# Fitting a helical minibinder to an antitoxin surface

This site poses a mixed chemical problem: nonpolar and aromatic side chains lie beside loops whose exposed backbone offers hydrogen bonds. A binder has to cover the oily surface without depriving nearby polar groups of partners. The target is an antitoxin Xre/MbcA/ParS-like toxin-binding domain-containing protein from Pandoraea terrae, and the binder has 81 residues.

Target sequence: MGANNRALTTKQPERISGLSGLIRQVQTMIEHSGNPDKFNAAQWVDQWIETPNPALGGIRPSALMDTVAGQALVSSVLSKMLSGAYA

Starting binder: MSEKELKDLYKQLKLLEKFAKYVIKSTKKEIKRLKNSGEANSPKTKREIKRLQRLLKRRQQLLKRTERNMREVVRELKKLQ

Predicted structure:
């Protein structure tokens, strides 16, 4: 019916889903610490995704968010950074 | 490292510091809440307190490393000025 509007390019739904996934990833870590009040995970991720990252060779994580493979790499870097498990 | 690269690294470390400080504070608060709850003696609650204590230790270590790295970046920036 109206399937051609928001999913017309497969990249936009994947990019939106990938960003939401990163926010959920941070929020989950906050929720595991107990009381998640007053931490704005969306704002934190927004700042992080636009900051060049040495683990990505100095590029911004946002530059990798158009592909599923890029999203997986970004998610892995985020997880290692926040858990303290650097290679 | 260039001045730009050092400033970008510092921004990353500040973000990590913000996250770590929040988790530490939140974890300490939840441990206290659970210890004061009516279910403090249940095996499930005791397991959760132990989990949170381990998380707290790891995040305190993360914060210590992060703050050490931030001081090093500041030192390197001063060398460029």
């Amino acid at each position: 019916m109206g399937a051609n509007n928001r999913a017309l390019t497969t990249k936009q739904p994947e990019r939106i889903s990938g960003l939401s996934g990163l926010i959920r990833q941070v929020q989950t870590m906050i929720e595991h610490s107990g009381n998640p009040d007053k931490f704005n995970a969306a704002q934190w991720v927004d700042q992080w995704i636009e900051t060049p990252n040495p683990a990505l060779g100095g590029i911004r994580p946002s530059a990798l968010m158009d592909t599923v493979a890029g999203q997986a790499l970004v998610s892995s870097v985020l997880s290692k950074m926040l858990s303290g498990a650097y290679a | 490292m260039s001045e730009k690269e050092l400033k970008d690294l510092y921004k990353q470390l500040k973000l990590l510091e913000k996250f770590a400080k929040y988790v530490i504070k939140s974890t300490k608060k939840e441990i206290k809440r659970l210890k004061n709850s009516g279910e403090a003696n249940s095996p499930k609650t005791k397991r959760e307190i132990k989990r949170l204590q381990r998380l707290l230790k790891r995040r305190q270590q993360l914060l210590k490393r992060t703050e050490r790295n931030m001081r090093e970046v500041v030192r390197e920036l001063k060398k460029l000025q």

All structures and binding outcomes here are predictions, with no affinity measurements behind them. Each design changes the template, the best binder so far, and is compared with it. Changes are carried forward only when a design becomes the template.

## The binder's two contacting helices

What does Y22S/V23A do in the first helix? It is predicted to impair binding severely. In the template, binder Tyr22 rests against target Ile30 and Pro36 through Phe39 and hydrogen-bonds to the loop backbone, while binder Val23 only grazes the target. The design cannot be placed reliably, but losing the ring is a plausible cause.

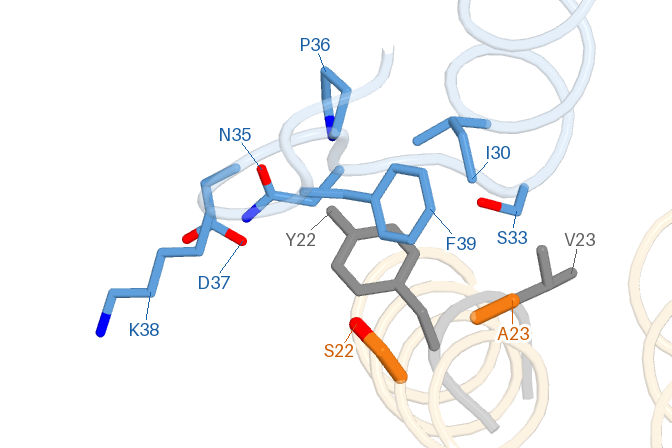
Y22S/V23A overlaid on the template's pose near target Ile30 and Phe39, with old side chains gray, new ones orange and target residues blue. These views use one predicted model apiece and draw its polar contacts as dashes; only those that persist from model to model count as bonds in the text.

How does Q12D/R59Y fare? Predicted binding is reduced. Binder Gln12 hydrogen-bonds to target Trp48, Asn53 and the backbone of Thr51 and Pro52. Aspartate, shorter and unable to donate side-chain hydrogen bonds, keeps only Trp48. Binder Tyr59 retains arginine's bond to the target Leu82 backbone and adds packing, so position 12 is the likelier cause.

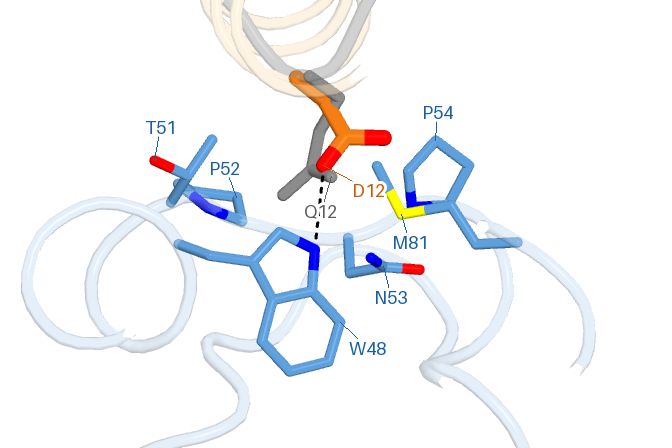
Q12D beside target Trp48, Thr51, Pro52 and Asn53.

What follows from K18E/R59Q? The pair is predicted to be beneficial and becomes the template. Binder Glu18 lies against target Trp44, which lysine only brushed, and Gln59 keeps the bond to the target Leu82 backbone. Binder Phe19 also gains target Phe39. Closer packing or less positive charge could contribute, but neither change is tested alone.

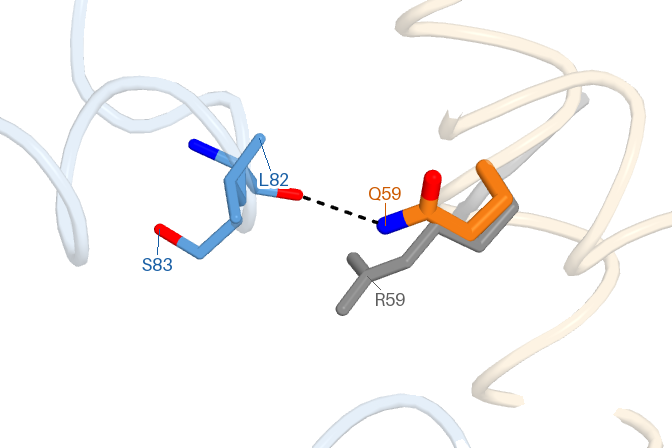
R59Q beside target Leu82 and Ser83.

What about D8Q/E18F/V23Q/R65G? Predicted binding is much weaker, and no dependable arrangement emerges. In the template, binder Asp8, Glu18 and Arg65 meet target Pro52, Trp44 and the Gly84 backbone, respectively. Glycine may loosen the second helix, and Gln23 may sit poorly near target Ile30, but the cause is unresolved.

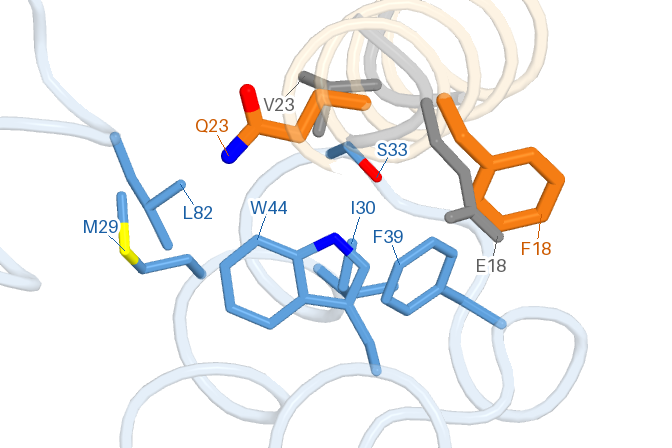
V23Q and E18F overlaid on the template's pose near target Ile30, Phe39 and Trp44.

How does the second helix respond to L55E/R65N? The pair is predicted to be very harmful. Binder Leu55 covered target Ser33, and Arg65 reached the target Gly84 backbone; neither replacement makes a lasting contact. A carboxylate is probably a poor substitute for leucine's packing, and asparagine may be too short.

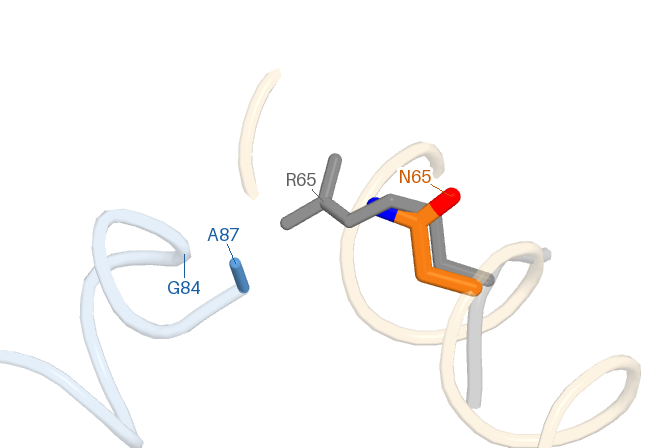
R65N with target Gly84 and Ala87.

What is the effect of Q12D/K21R/G38P/Q59Y? Predicted binding is greatly reduced. Binder Lys21 and the loop residue Gly38 had no persistent target partners, whereas Gln12 had a hydrogen-bond network. Disrupting that network or stiffening the binder's loop could matter, although the modelled complex is too uncertain to tell.

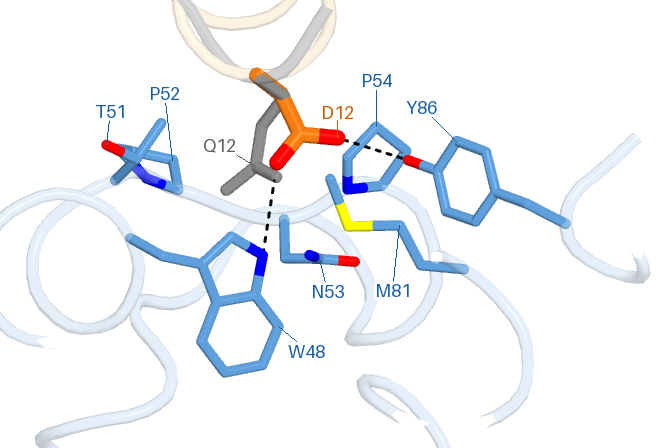
Q12D with target Trp48, Thr51 and Asn53.

## Along the target loop after Ser33

What happens with Y22F/T27S? The changes are predicted to improve binding, and this design becomes the template. Binder Phe22 still covers target Ile30 and Phe39 but gives up Lys38 and the bond to the Asn35 backbone. Binder Ser27, like threonine, merely skims target Ser33. The contacts do not explain the gain, though they suggest the hydroxyl at 22 is dispensable.

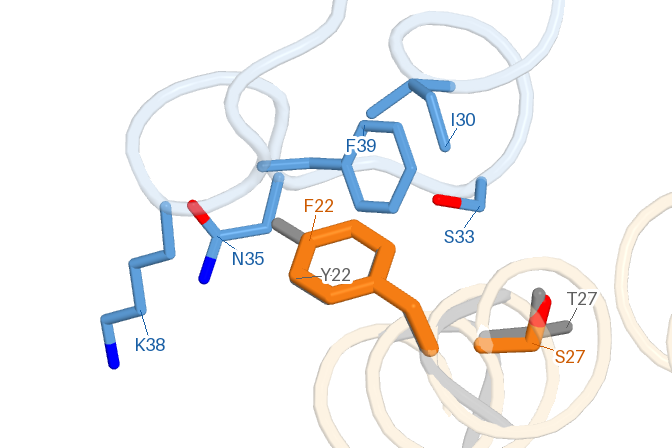
Y22F/T27S near target Ile30, Ser33 and Phe39.

Where does K21R/F22Y/Q53E/N69Q lead? Predicted binding is stronger, making this the template. Binder Tyr22 hydrogen-bonds to the backbone of target Asn35 and Lys38, and binder Ser26 and Lys29 add contacts with Asn35. Binder positions 21, 53 and 69 make no sustained target contact but could act indirectly, so tyrosine cannot take sole credit.

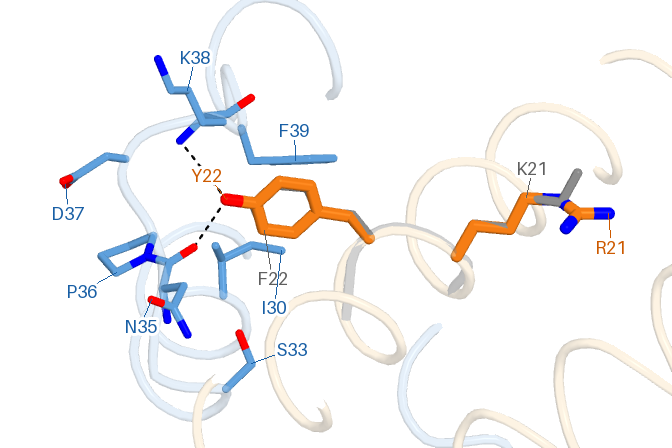
F22Y and K21R near target Asn35, Lys38 and Phe39.

What comes of E18L/S26L? The pair is predicted to be deleterious. Binder Leu18 packs more closely on target Phe39 and Trp44, and Leu26 touches target Ile30 and Ser33 through Pro36. However, serine's hydrogen bonds to target Ser33 and Asn35 vanish, and binder Tyr22 switches partners. The added packing apparently fails to repay these losses.

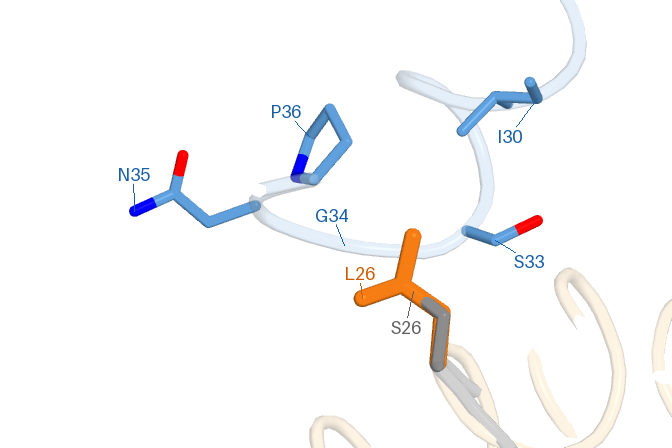
S26L beside target Ile30 and Ser33 through Pro36.

How does D8V/S26T compare? Predicted binding is far weaker. Binder Val8 still rests on target Pro52. Binder Thr26 keeps a hydrogen bond to target Ser33 but loses serine's bonds to the backbone there and at Asn35. Its extra methyl group may prevent a close fit, though valine's share is unknown.

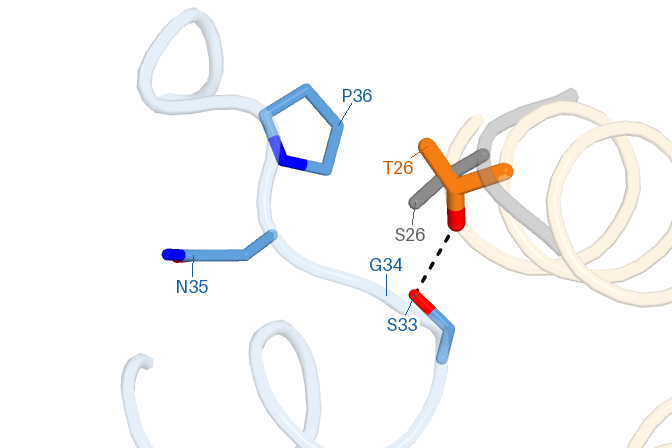
S26T beside target Ser33, Gly34 and Asn35.

And L15A/S26A/E30R/Q59Y? This set is predicted to impair binding greatly. Binder Ala15 keeps target Trp44 but loses leucine's reach to Gln47 and Trp48. Binder Ala26 lacks serine's hydrogen bonds, Arg30 makes less contact with target Gly34, and Tyr59 preserves the bond to target Leu82. Lost packing and lost polar contacts probably add up.

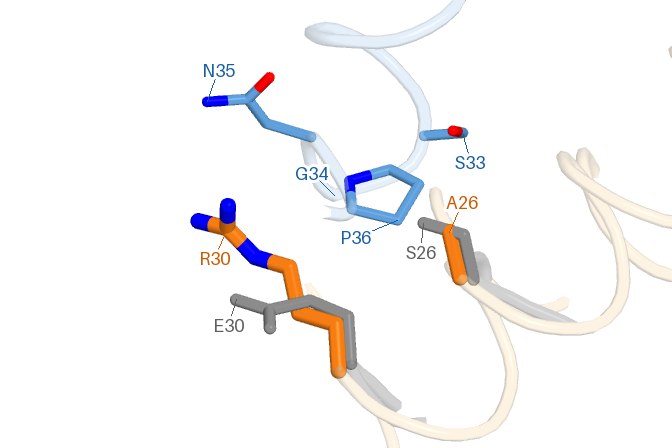
S26A and E30R beside target Ser33 through Pro36.

## Backbone contacts and the nonpolar patch

What does R51K/Q59R do? It is predicted to be harmful. Binder Arg51 hydrogen-bonds to the target His32 backbone, and lysine loses this despite carrying the same charge. Binder Arg59 still bonds to target Leu82, while Phe19 loses target Val26 and Ile30. The guanidinium at 51 may matter, but reversing R59Q could also contribute.

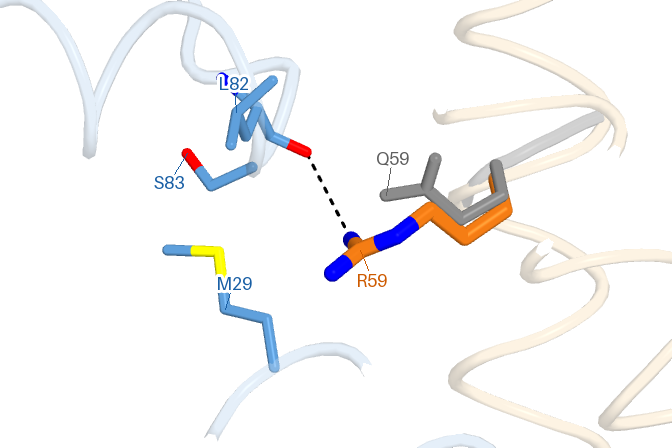
Q59R near target Met29, Leu82 and Ser83.

How about Y22E/S27I/Q59Y/L62Q? Predicted binding is sharply reduced. Binder Glu22 keeps only target Phe39, and Gln62 loses leucine's packing on target Leu82. Binder Ile27 moves against target Ser33 and Tyr59 against target Ser83 and Gly84, but these gains seem unable to offset the loss of nonpolar cover.

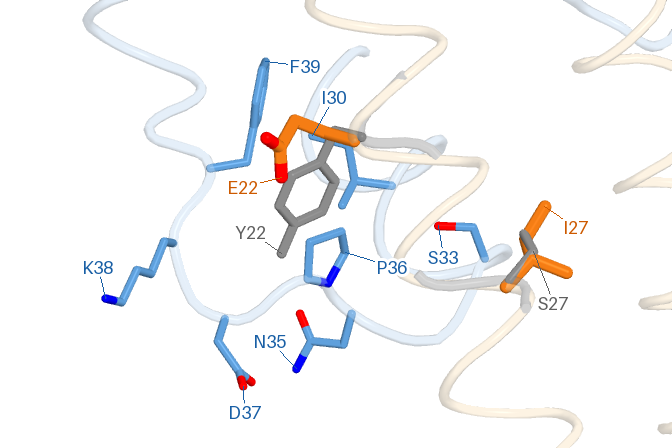
Y22E and S27I near target Ile30, Ser33 and Phe39.

What results from Q12A/S26V/S27A/K57H? Predicted binding is weaker. Binder Ala12 loses glutamine's hydrogen bonds, and Val26 trades serine's for packing on target Ser33, Gly34 and Pro36. Binder positions 27 and 57 remain peripheral, so the two polar losses are the likeliest explanation.

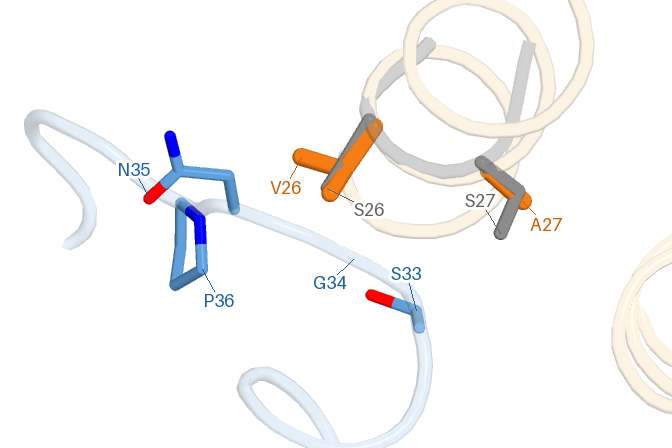
S26V and S27A beside target Ser33 through Pro36.

How does this template take Q12D/Q59Y? The pair is predicted to be strongly deleterious. Binder Asp12 again holds only target Trp48, while Tyr59 bonds to and packs against target Leu82. The broken network suggests aspartate is responsible, but it always appears with Tyr59, so their effects cannot be separated.

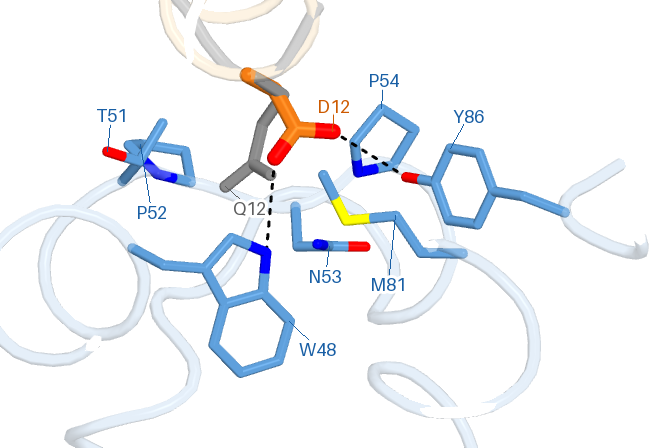
Q12D among target Trp48, Thr51, Pro52 and Asn53.

What is the outcome of E18A/F19N? Predicted binding is much weaker, with no trustworthy model of the complex. In the template, binder Glu18 hardly meets the target, whereas Phe19 nestles among target Val26, Met29, Ile30, Trp44 and Leu82. A small polar amide would probably leave this oily patch poorly filled.

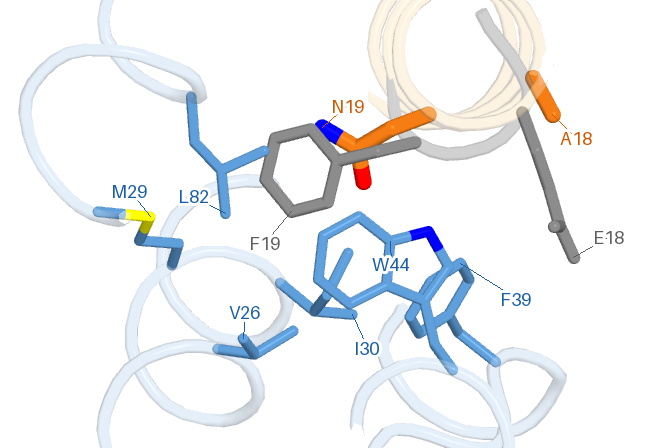
F19N and E18A overlaid on the template's pose near target Met29, Trp44 and Leu82.

## The whole interface

The best design carries K18E/K21R/T27S/Q53E/R59Q/N69Q. Its interface is modelled with confidence, and its predicted binding is far stronger than the starting binder's.

Final binder: MSEKELKDLYKQLKLLEEFARYVIKSSKKEIKRLKNSGEANSPKTKREIKRLERLLKRQQQLLKRTERQMREVVRELKKLQ

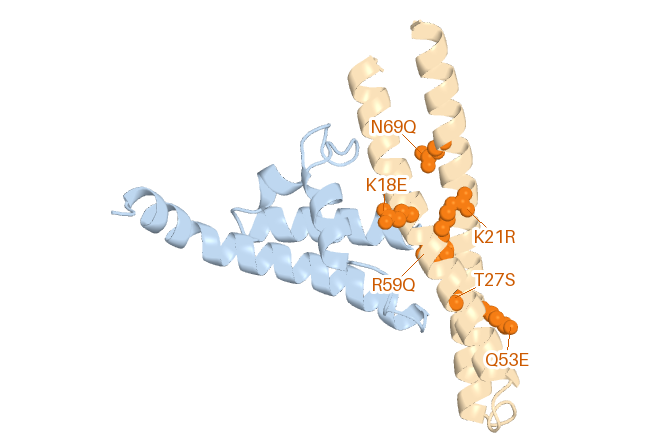
The final complex, with the target pale blue, the binder pale orange and side chains that differ from the start as orange spheres.

Every design combines changes, so preferences at single positions are inferences. The predictions favor large nonpolar side chains at binder Leu15 and Phe19, around target Trp44, and an aromatic ring at binder position 22, either tyrosine or phenylalanine, against target Ile30 and Phe39. Binder Leu55 and Leu62 extend this cover to target Ser33 and Leu82.

They also favor precisely sized polar partners in the binder: Gln12 for target Trp48 and the Thr51 to Asn53 loop, Ser26 for target Ser33 and Asn35, Arg51 for the target His32 backbone, and Gln59 for the target Leu82 backbone. They argue against shortening Gln12, replacing Ser26 even with threonine, or putting small or polar residues at the nonpolar anchors. Extra packing is not expected to help when it costs these hydrogen bonds.